Editing a minibinder against a diatom BolA-like protein

The target is a BolA-like protein from Bacillariophyta.

Target sequence: MSEVADQVKQVCETNFAPVEFVECIDESDGCGAKLRLTIASDVFDKVPLIQRHRKVQKILNEAGLGMDQIHAITIKAWTIEQYRKKQAA

Starting binder sequence: SDLDEQSPSEWRKDLIEFIKDIIKILAKKNGMEDKVDKIIEKAKKRIEKRKSPAGFTFPMPDRNGNGPIWTLTIDSQ

Modelled complex:
């Protein structure tokens, strides 16, 4: 796991607490340029899908992990209920 | 399911606003302010063709229309 992916995971764990799950996978050569991020948190309850993505990108930008450093990102932003439904399948 | 609770007009509006903010930031950082309107119009056309926000991918082009210099994927699966 790259240093950038670790930082993204830690930032999301802090800013979306309480979290059920956070996973950040580096899909690049370890430079952190391409990430896949999954967050399961009650922070997303009653928040529309696109607004969830805006919240995540804003928090990453504010933490210095923005678009100059991460060039491709895939975000799964789930409520804890949504996450548990996926796990049960 | 849970992601289908918004009407198409609601999620398209949200997505357009999000993508416009991103395009403006990236265009400023890359000296592409003169191309912002064209890039936004292309993004709007991509969004208007979609039946769902899930799986939408936005590739930000470079100054010559090649790319991407940045990619976002909205994943709900």
């Amino acid at each position: 796991m790259s240093e950038v992916a670790d930082q993204v995971k830690q930032v999301c764990e802090t800013n979306f607490a309480p979290v059920e799950f956070v996973e950040c996978i580096d899909e690049s050569d370890g430079c952190g340029a391409k990430l896949r991020l999954t967050i399961a948190s009650d922070v997303f309850d009653k928040v529309p899908l696109i607004q969830r993505h805006r919240k995540v990108q804003k928090i990453l930008n504010e933490a210095g992990l923005g678009m100059d450093q991460i060039h491709a990102i895939t975000i799964k932003a789930w409520t804890i209920e949504q996450y548990r439904k996926k796990q049960a399948a | 399911s849970d992601l289908d609770e918004q009407s198409p007009s609601e999620w398209r509006k949200d997505l357009i606003e999000f993508i416009k903010d991103i395009i403006k930031i990236l265009a400023k950082k890359n000296g592409m302010e003169d191309k912002v309107d064209k890039i936004i119009e292309k993004a709007k056309k991509r969004i208007e063709k979609r039946k769902s926000p899930a799986g939408f991918t936005f590739p930000m082009p470079d100054r010559n229309g090649n790319g991407p210099i940045w990619t976002l994927t909205i994943d709900s699966q």

All structures and outcomes here are computed rather than measured, with each edit's effect inferred from a predicted complex.

In which direction does I74V push predicted binding?

Result: Nowhere; it stays about level, so the starting binder remains the parent sequence, the best design so far. Binder Ile74, on the second strand, rests against target Leu49, Ile50 and His53. Valine, one carbon smaller, reaches all three, although binder Thr73 loses a backbone hydrogen bond to target Ile75.

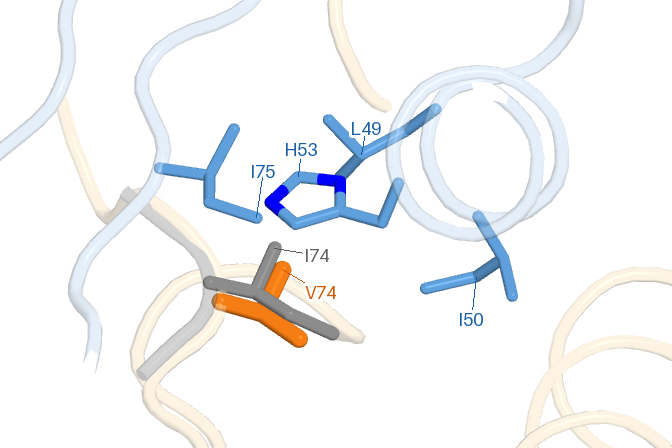
I74V beside target Leu49, Ile50, His53 and Ile75, with the old side chain gray, the new one orange and target residues blue. Only one of the repeated predictions is pictured each time, with dashes for its possible hydrogen bonds; the description keeps to bonds found in a majority of the models.

Does S76P give better predicted affinity than the parent sequence has?

Result: Yes, and this variant becomes the parent sequence. Binder Ser76, in the loop after the second strand, has no lasting target contact, and proline only grazes target Lys76. Its ring restricts the backbone, which may steady the binder's tail.

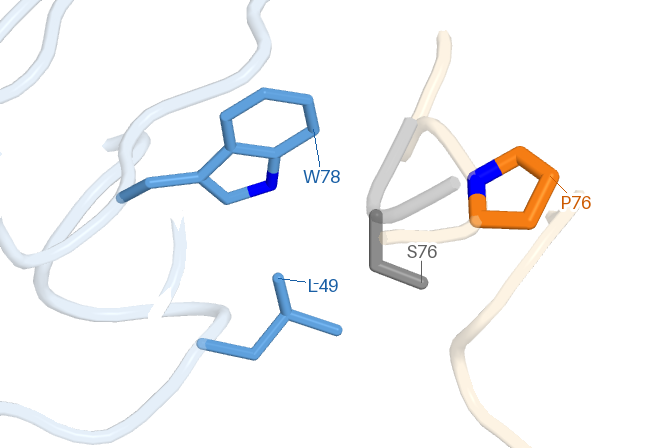
S76P with target Leu49 and Trp78.

Would the D14A/P53D/I69R variant be preferred for engaging the target?

Result: No, the parent sequence is predicted to bind far better. In the binder's first helix, Ala14 still meets target Ile50 but loses aspartate's hydrogen bond to target Gln51. Binder Asp53 only brushes target Leu49, where the loop proline fitted snugly, and binder Arg69 loses isoleucine's faint touch on target His71. The binder's Glu17 salt bridge to target Arg54 also goes. No single edit can be blamed.

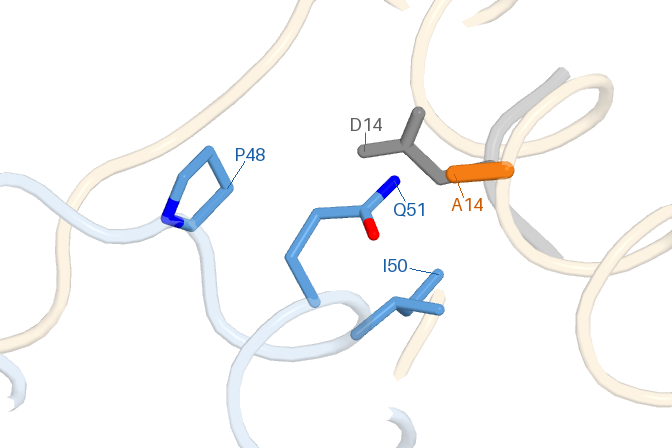
D14A with target Pro48, Ile50 and Gln51.

What is the impact of W70V on predicted binding strength?

Result: It decreases. Binder Trp70, on the second strand, lies against target Met67 and His71 and hydrogen-bonds to the backbone of target Ile70. Valine barely reaches Met67, and binder Ile25 loses that methionine too. A small side chain probably cannot fill the space the indole ring covers.

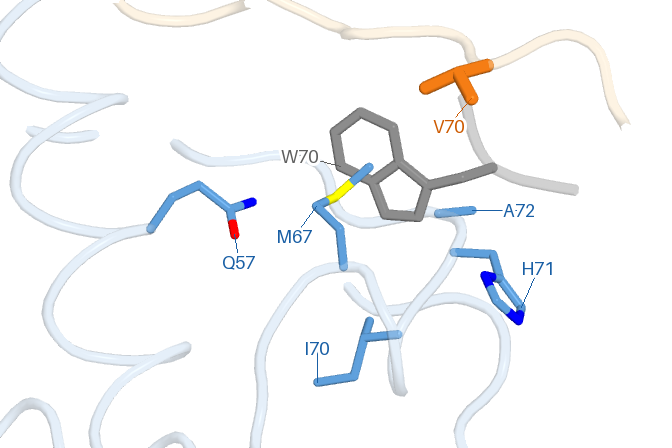
W70V with target Gln57, Met67, Ile70, His71 and Ala72.

Briefly: D75W and predicted binding?

Result: It impairs binding. Binder Asp75, just past the second strand, touches target Thr74 and forms a salt bridge with target Lys76. Tryptophan hydrogen-bonds to Thr74 but leaves the lysine, so the lost charge pair is a likely cost.

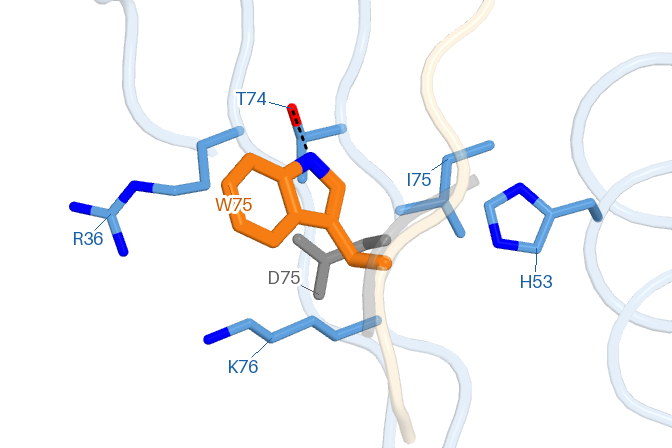
D75W with target Arg36, His53, Thr74, Ile75 and Lys76.

Is D2R/I25F/I74T expected to make the binder stick better?

Result: No, predicted binding worsens. Binder Arg2 loses aspartate's fleeting contacts with target Gln82 and Lys85. In the first helix, binder Phe25 meets target Asp68, whereas isoleucine met Met67. Binder Thr74 gives up target Ile50 and His53 and only skims Leu49, Ile75 and Lys76. A polar threonine may suit this largely hydrophobic patch poorly, but the edits are not separated.

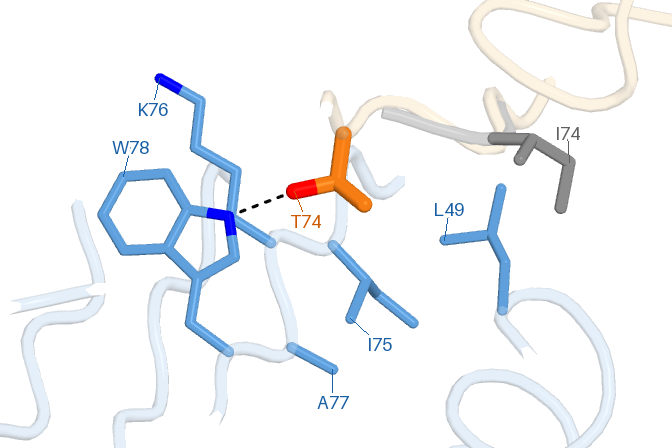
I74T, with the old binder laid onto the new pose, near target Leu49, Ile75, Lys76, Ala77 and Trp78.

Which way does Q6N/D75I/Q77N move predicted binding?

Result: Far downward. Binder Asn6, in the opening loop, loses glutamine's contact with target Pro48. Binder Ile75 keeps target Thr74 but cannot form the Lys76 salt bridge. Binder Gln77 leans on target Leu49 and hydrogen-bonds to target Trp78 and the Ile75 backbone, whereas the shorter asparagine makes only glancing contacts. Any of these losses could contribute.

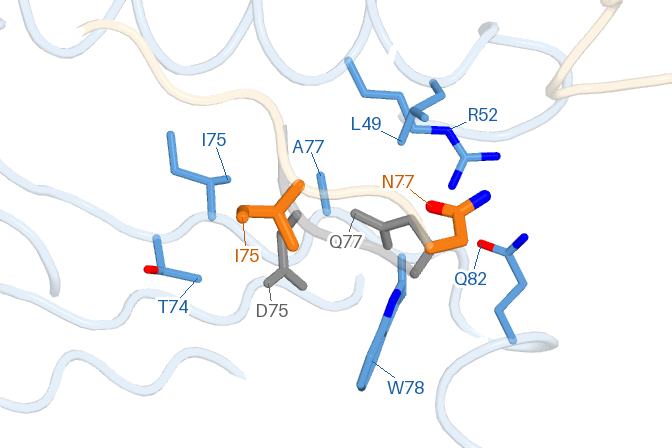
D75I and Q77N with target Leu49, Arg52, Thr74, Ile75, Ala77, Trp78 and Gln82.

Does D2E improve on the predicted affinity of the parent sequence?

Result: No, affinity is about equal, and the edit is not kept. Binder Asp2 only flickers against target Gln82 and Lys85, and glutamate keeps the charge without settling on a partner.

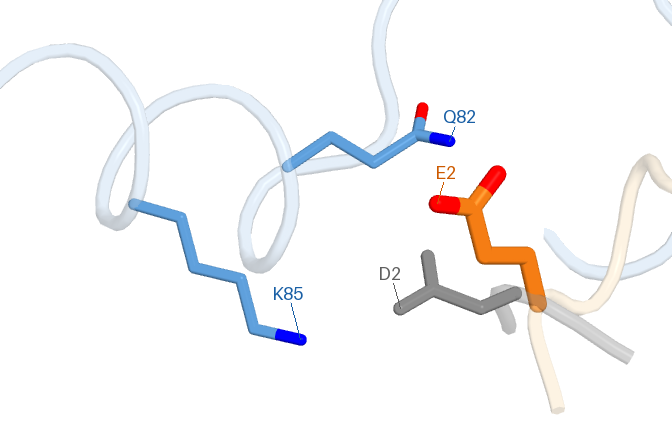
D2E with target Gln82 and Lys85.

Would the D2E/F18Y/T73V variant be preferred over the parent sequence?

Result: Yes, it is predicted to bind better and becomes the parent sequence. Binder Glu2 now hydrogen-bonds to target Gln82. In the first helix, binder Tyr18 keeps phenylalanine's contacts with target Ile50, His53, Arg54 and Gln57. Binder Val73 settles against target Thr74, whereas threonine only brushed target His53 and Ile73. Since D2E alone is neutral, the gain probably needs at least one of the other edits.

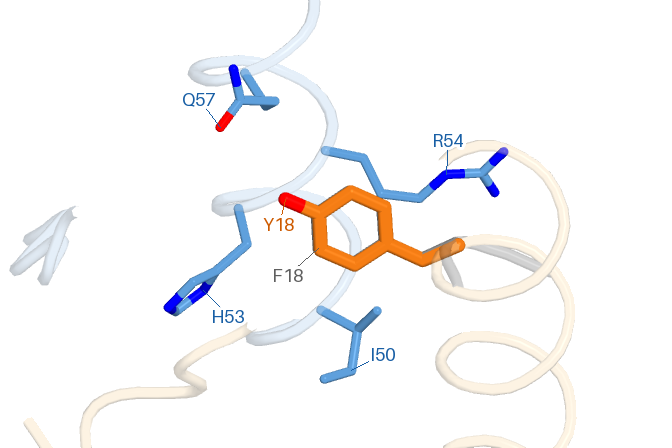
F18Y with target Ile50, His53, Arg54 and Gln57.

How does T57I affect predicted binding strength?

Result: It decreases. Binder position 57, on the first strand, stays clear of the target with either side chain. The second strand gains backbone hydrogen bonds to target Ile73, but binder Asp14 loses target Gln51 and binder Glu17 loses target Arg54. The edit may act indirectly, shifting how helix and strand sit.

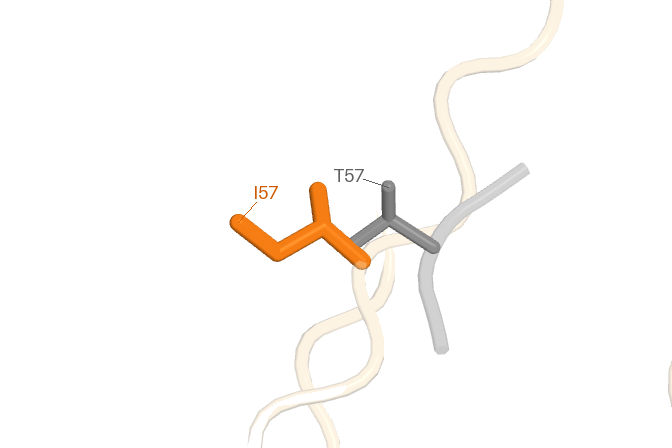
T57I, with no target residue close enough to draw.

In short, what does K35E do to predicted binding?

Result: It impairs binding. Neither lysine nor glutamate at this position in the binder's second helix engages the target. Elsewhere, binder Asp75 gains contact with target Ile75, and binder Gln77 loses its hydrogen bond to target Trp78. The contacts do not show why this charge reversal matters.

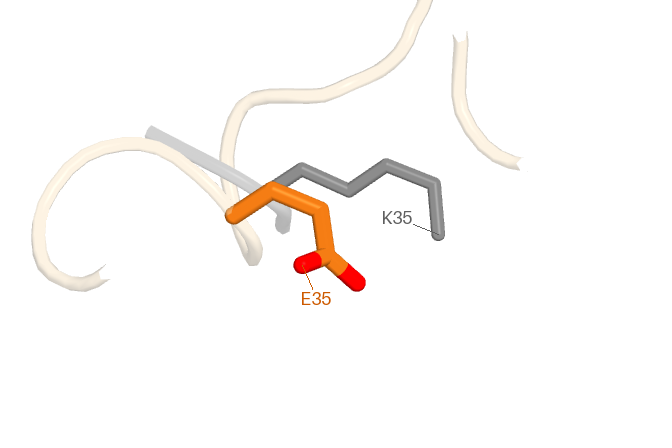
K35E, with no target residue close enough to draw.

Does N30L/E41K/I74V help the binder stick in the prediction?

Result: No, it makes binding worse. Binder positions 30 and 41, in the first and second helices, are out of contact before and after. Binder Val74 keeps target Leu49 and His53 but loses Ile50, while binder Ile25 and Pro53 slip off target Met67 and Leu49, respectively. Hydrophobic contact thins, though the blame cannot be divided.

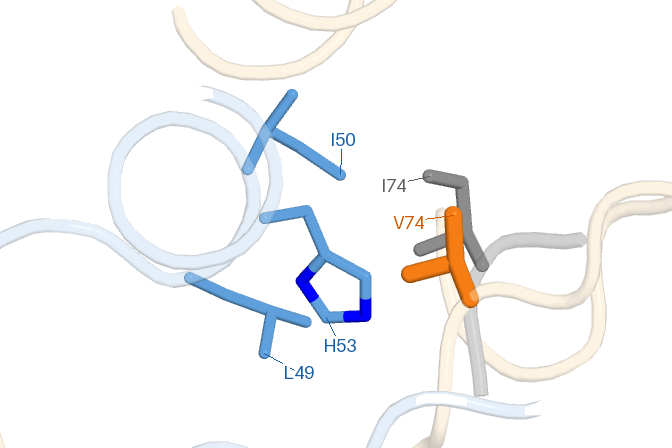
I74V with target Leu49, Ile50 and His53.

Where does W70E send predicted binding?

Result: Downward. Binder Glu70 hydrogen-bonds to target His71 but gives up tryptophan's close fit against that residue and Met67. Binder Ile25 and Leu26 also leave Met67. As with valine, losing the large ring seems to loosen the cluster around this methionine.

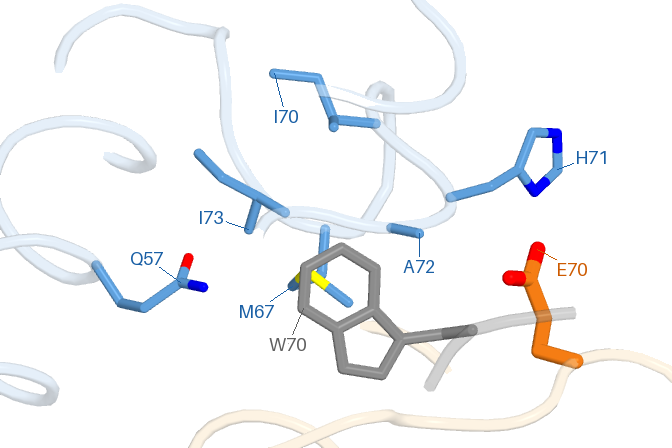
W70E with target Gln57, Met67, Ile70, His71, Ala72 and Ile73.

Does G67P/T71I/I74V give better predicted affinity than the parent sequence has?

Result: No, affinity is poorer. Binder loop position 67 is off the interface as glycine or proline. Binder Ile71 lacks threonine's backbone hydrogen bond to target His71, only grazing it and Met67, and binder Val74 retains just target Leu49. Binder Trp70 loses both its partners, suggesting that the combined edits unseat the strand.

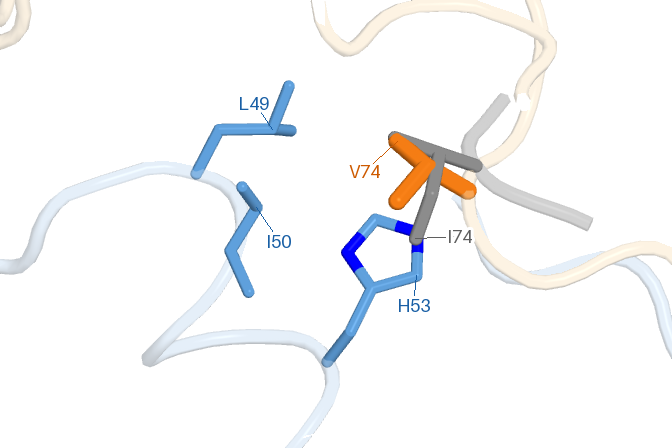
I74V with target Leu49, Ile50 and His53.

Would I74V alone be preferred over the current parent sequence?

Result: No, the parent sequence is predicted to bind better. Binder Val74 holds target Leu49 and Ile50 but not His53. Binder Tyr18 gains a hydrogen bond to target Gln57, but binder Gln77 loses target Leu49 and Trp78. The same edit is neutral in the starting binder, so the value of isoleucine's extra carbon appears to depend on the surrounding sequence.

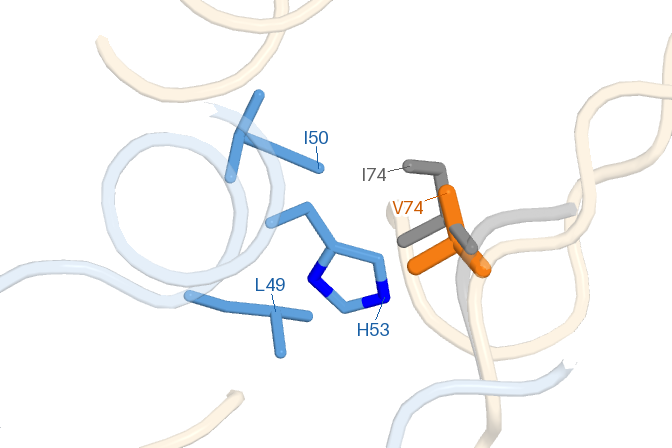
I74V with target Leu49, Ile50 and His53.

What does I22M do to predicted binding strength?

Result: It is essentially unaffected, and the parent sequence stays. In the binder's first helix, isoleucine and methionine both rest against target Met67, so either hydrophobic shape seems acceptable.

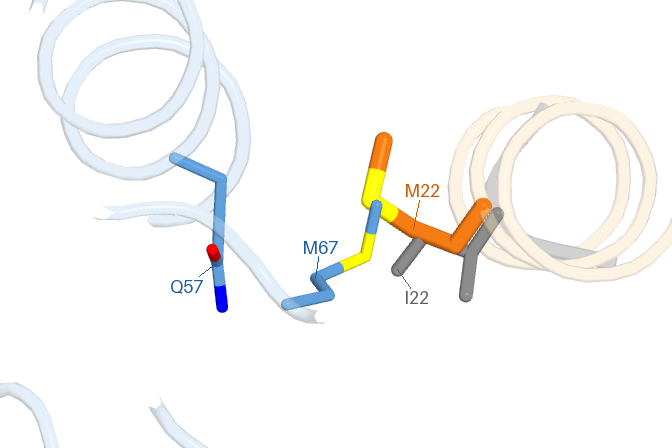
I22M with target Gln57 and Met67.

Briefly: L26M and predicted binding?

Result: It impairs binding. One helical turn further along the binder, methionine touches target Met67 just as leucine does. The contacts do not explain the drop, though the more flexible chain may fit less firmly.

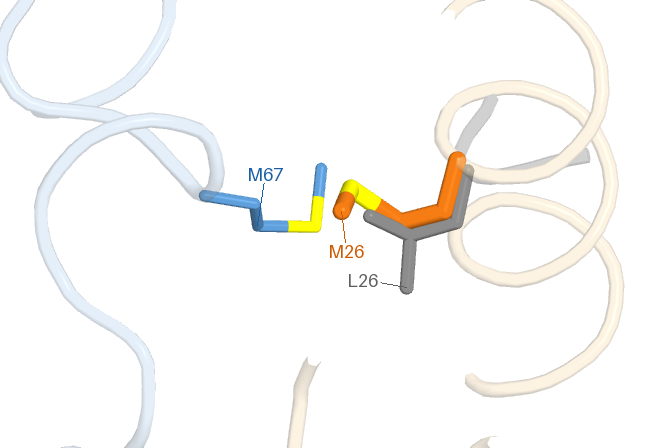
L26M with target Met67.

Is D14E expected to make the binder stick better?

Result: No, predicted binding worsens. Binder Glu14 still lies against target Ile50 and Gln51 but lacks aspartate's hydrogen bond to Gln51. With the charge unchanged, the extra carbon probably puts the carboxylate out of position.

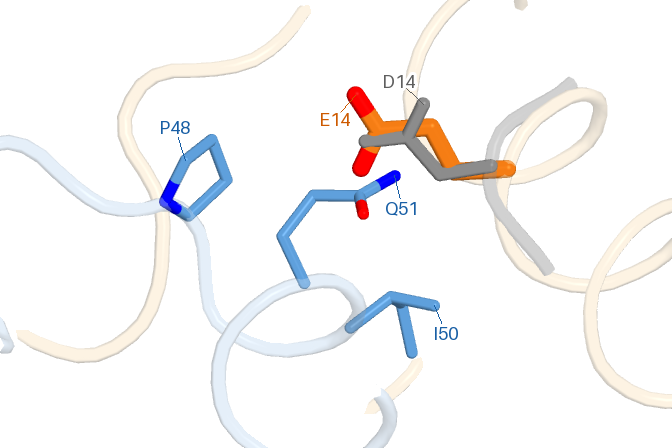
D14E with target Pro48, Ile50 and Gln51.

The best design overall carries D2E/F18Y/T73V/S76P. It is predicted to bind far better than the starting binder, and its modelled interface is confident.

Final binder sequence: SELDEQSPSEWRKDLIEYIKDIIKILAKKNGMEDKVDKIIEKAKKRIEKRKSPAGFTFPMPDRNGNGPIWTLVIDPQ

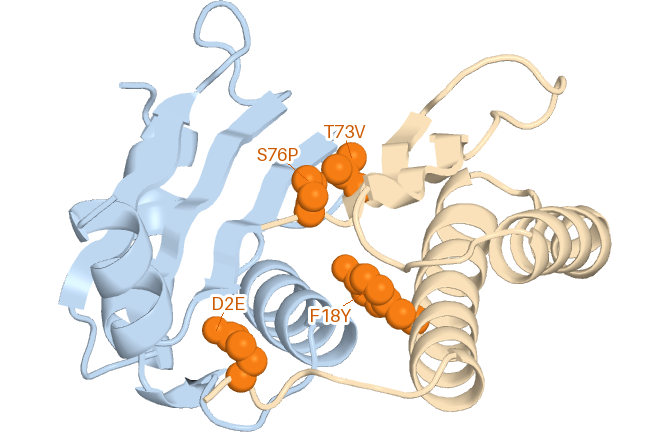
The final complex, with the target pale blue, the binder pale orange and side chains that differ from the start as orange spheres.

The predictions favor a binder that covers two hydrophobic patches. Around target Leu49, Ile50 and His53, the binder offers Leu15, an aromatic ring at 18, Pro53 and Ile74, where isoleucine is safer than valine. Around target Met67, it offers the large ring of Trp70, with Ile25, Leu26 and either isoleucine or methionine at 22.

Around these patches, the predictions favor well-placed polar partners: binder Asp14 for target Gln51, binder Glu17 and Asp21 for target Arg54, binder Asp75 for target Lys76, and binder Gln77 for target Trp78. Binder Thr71 pairs its backbone with target His71. Proline is favored at binder position 76, while Glu2, Tyr18 and Val73 are supported only as a set. The predictions argue against shrinking or charging binder position 70, removing the acid at 75, lengthening the one at 14, putting methionine at 26, and assuming that positions off the interface, such as 35 and 57, are free to change.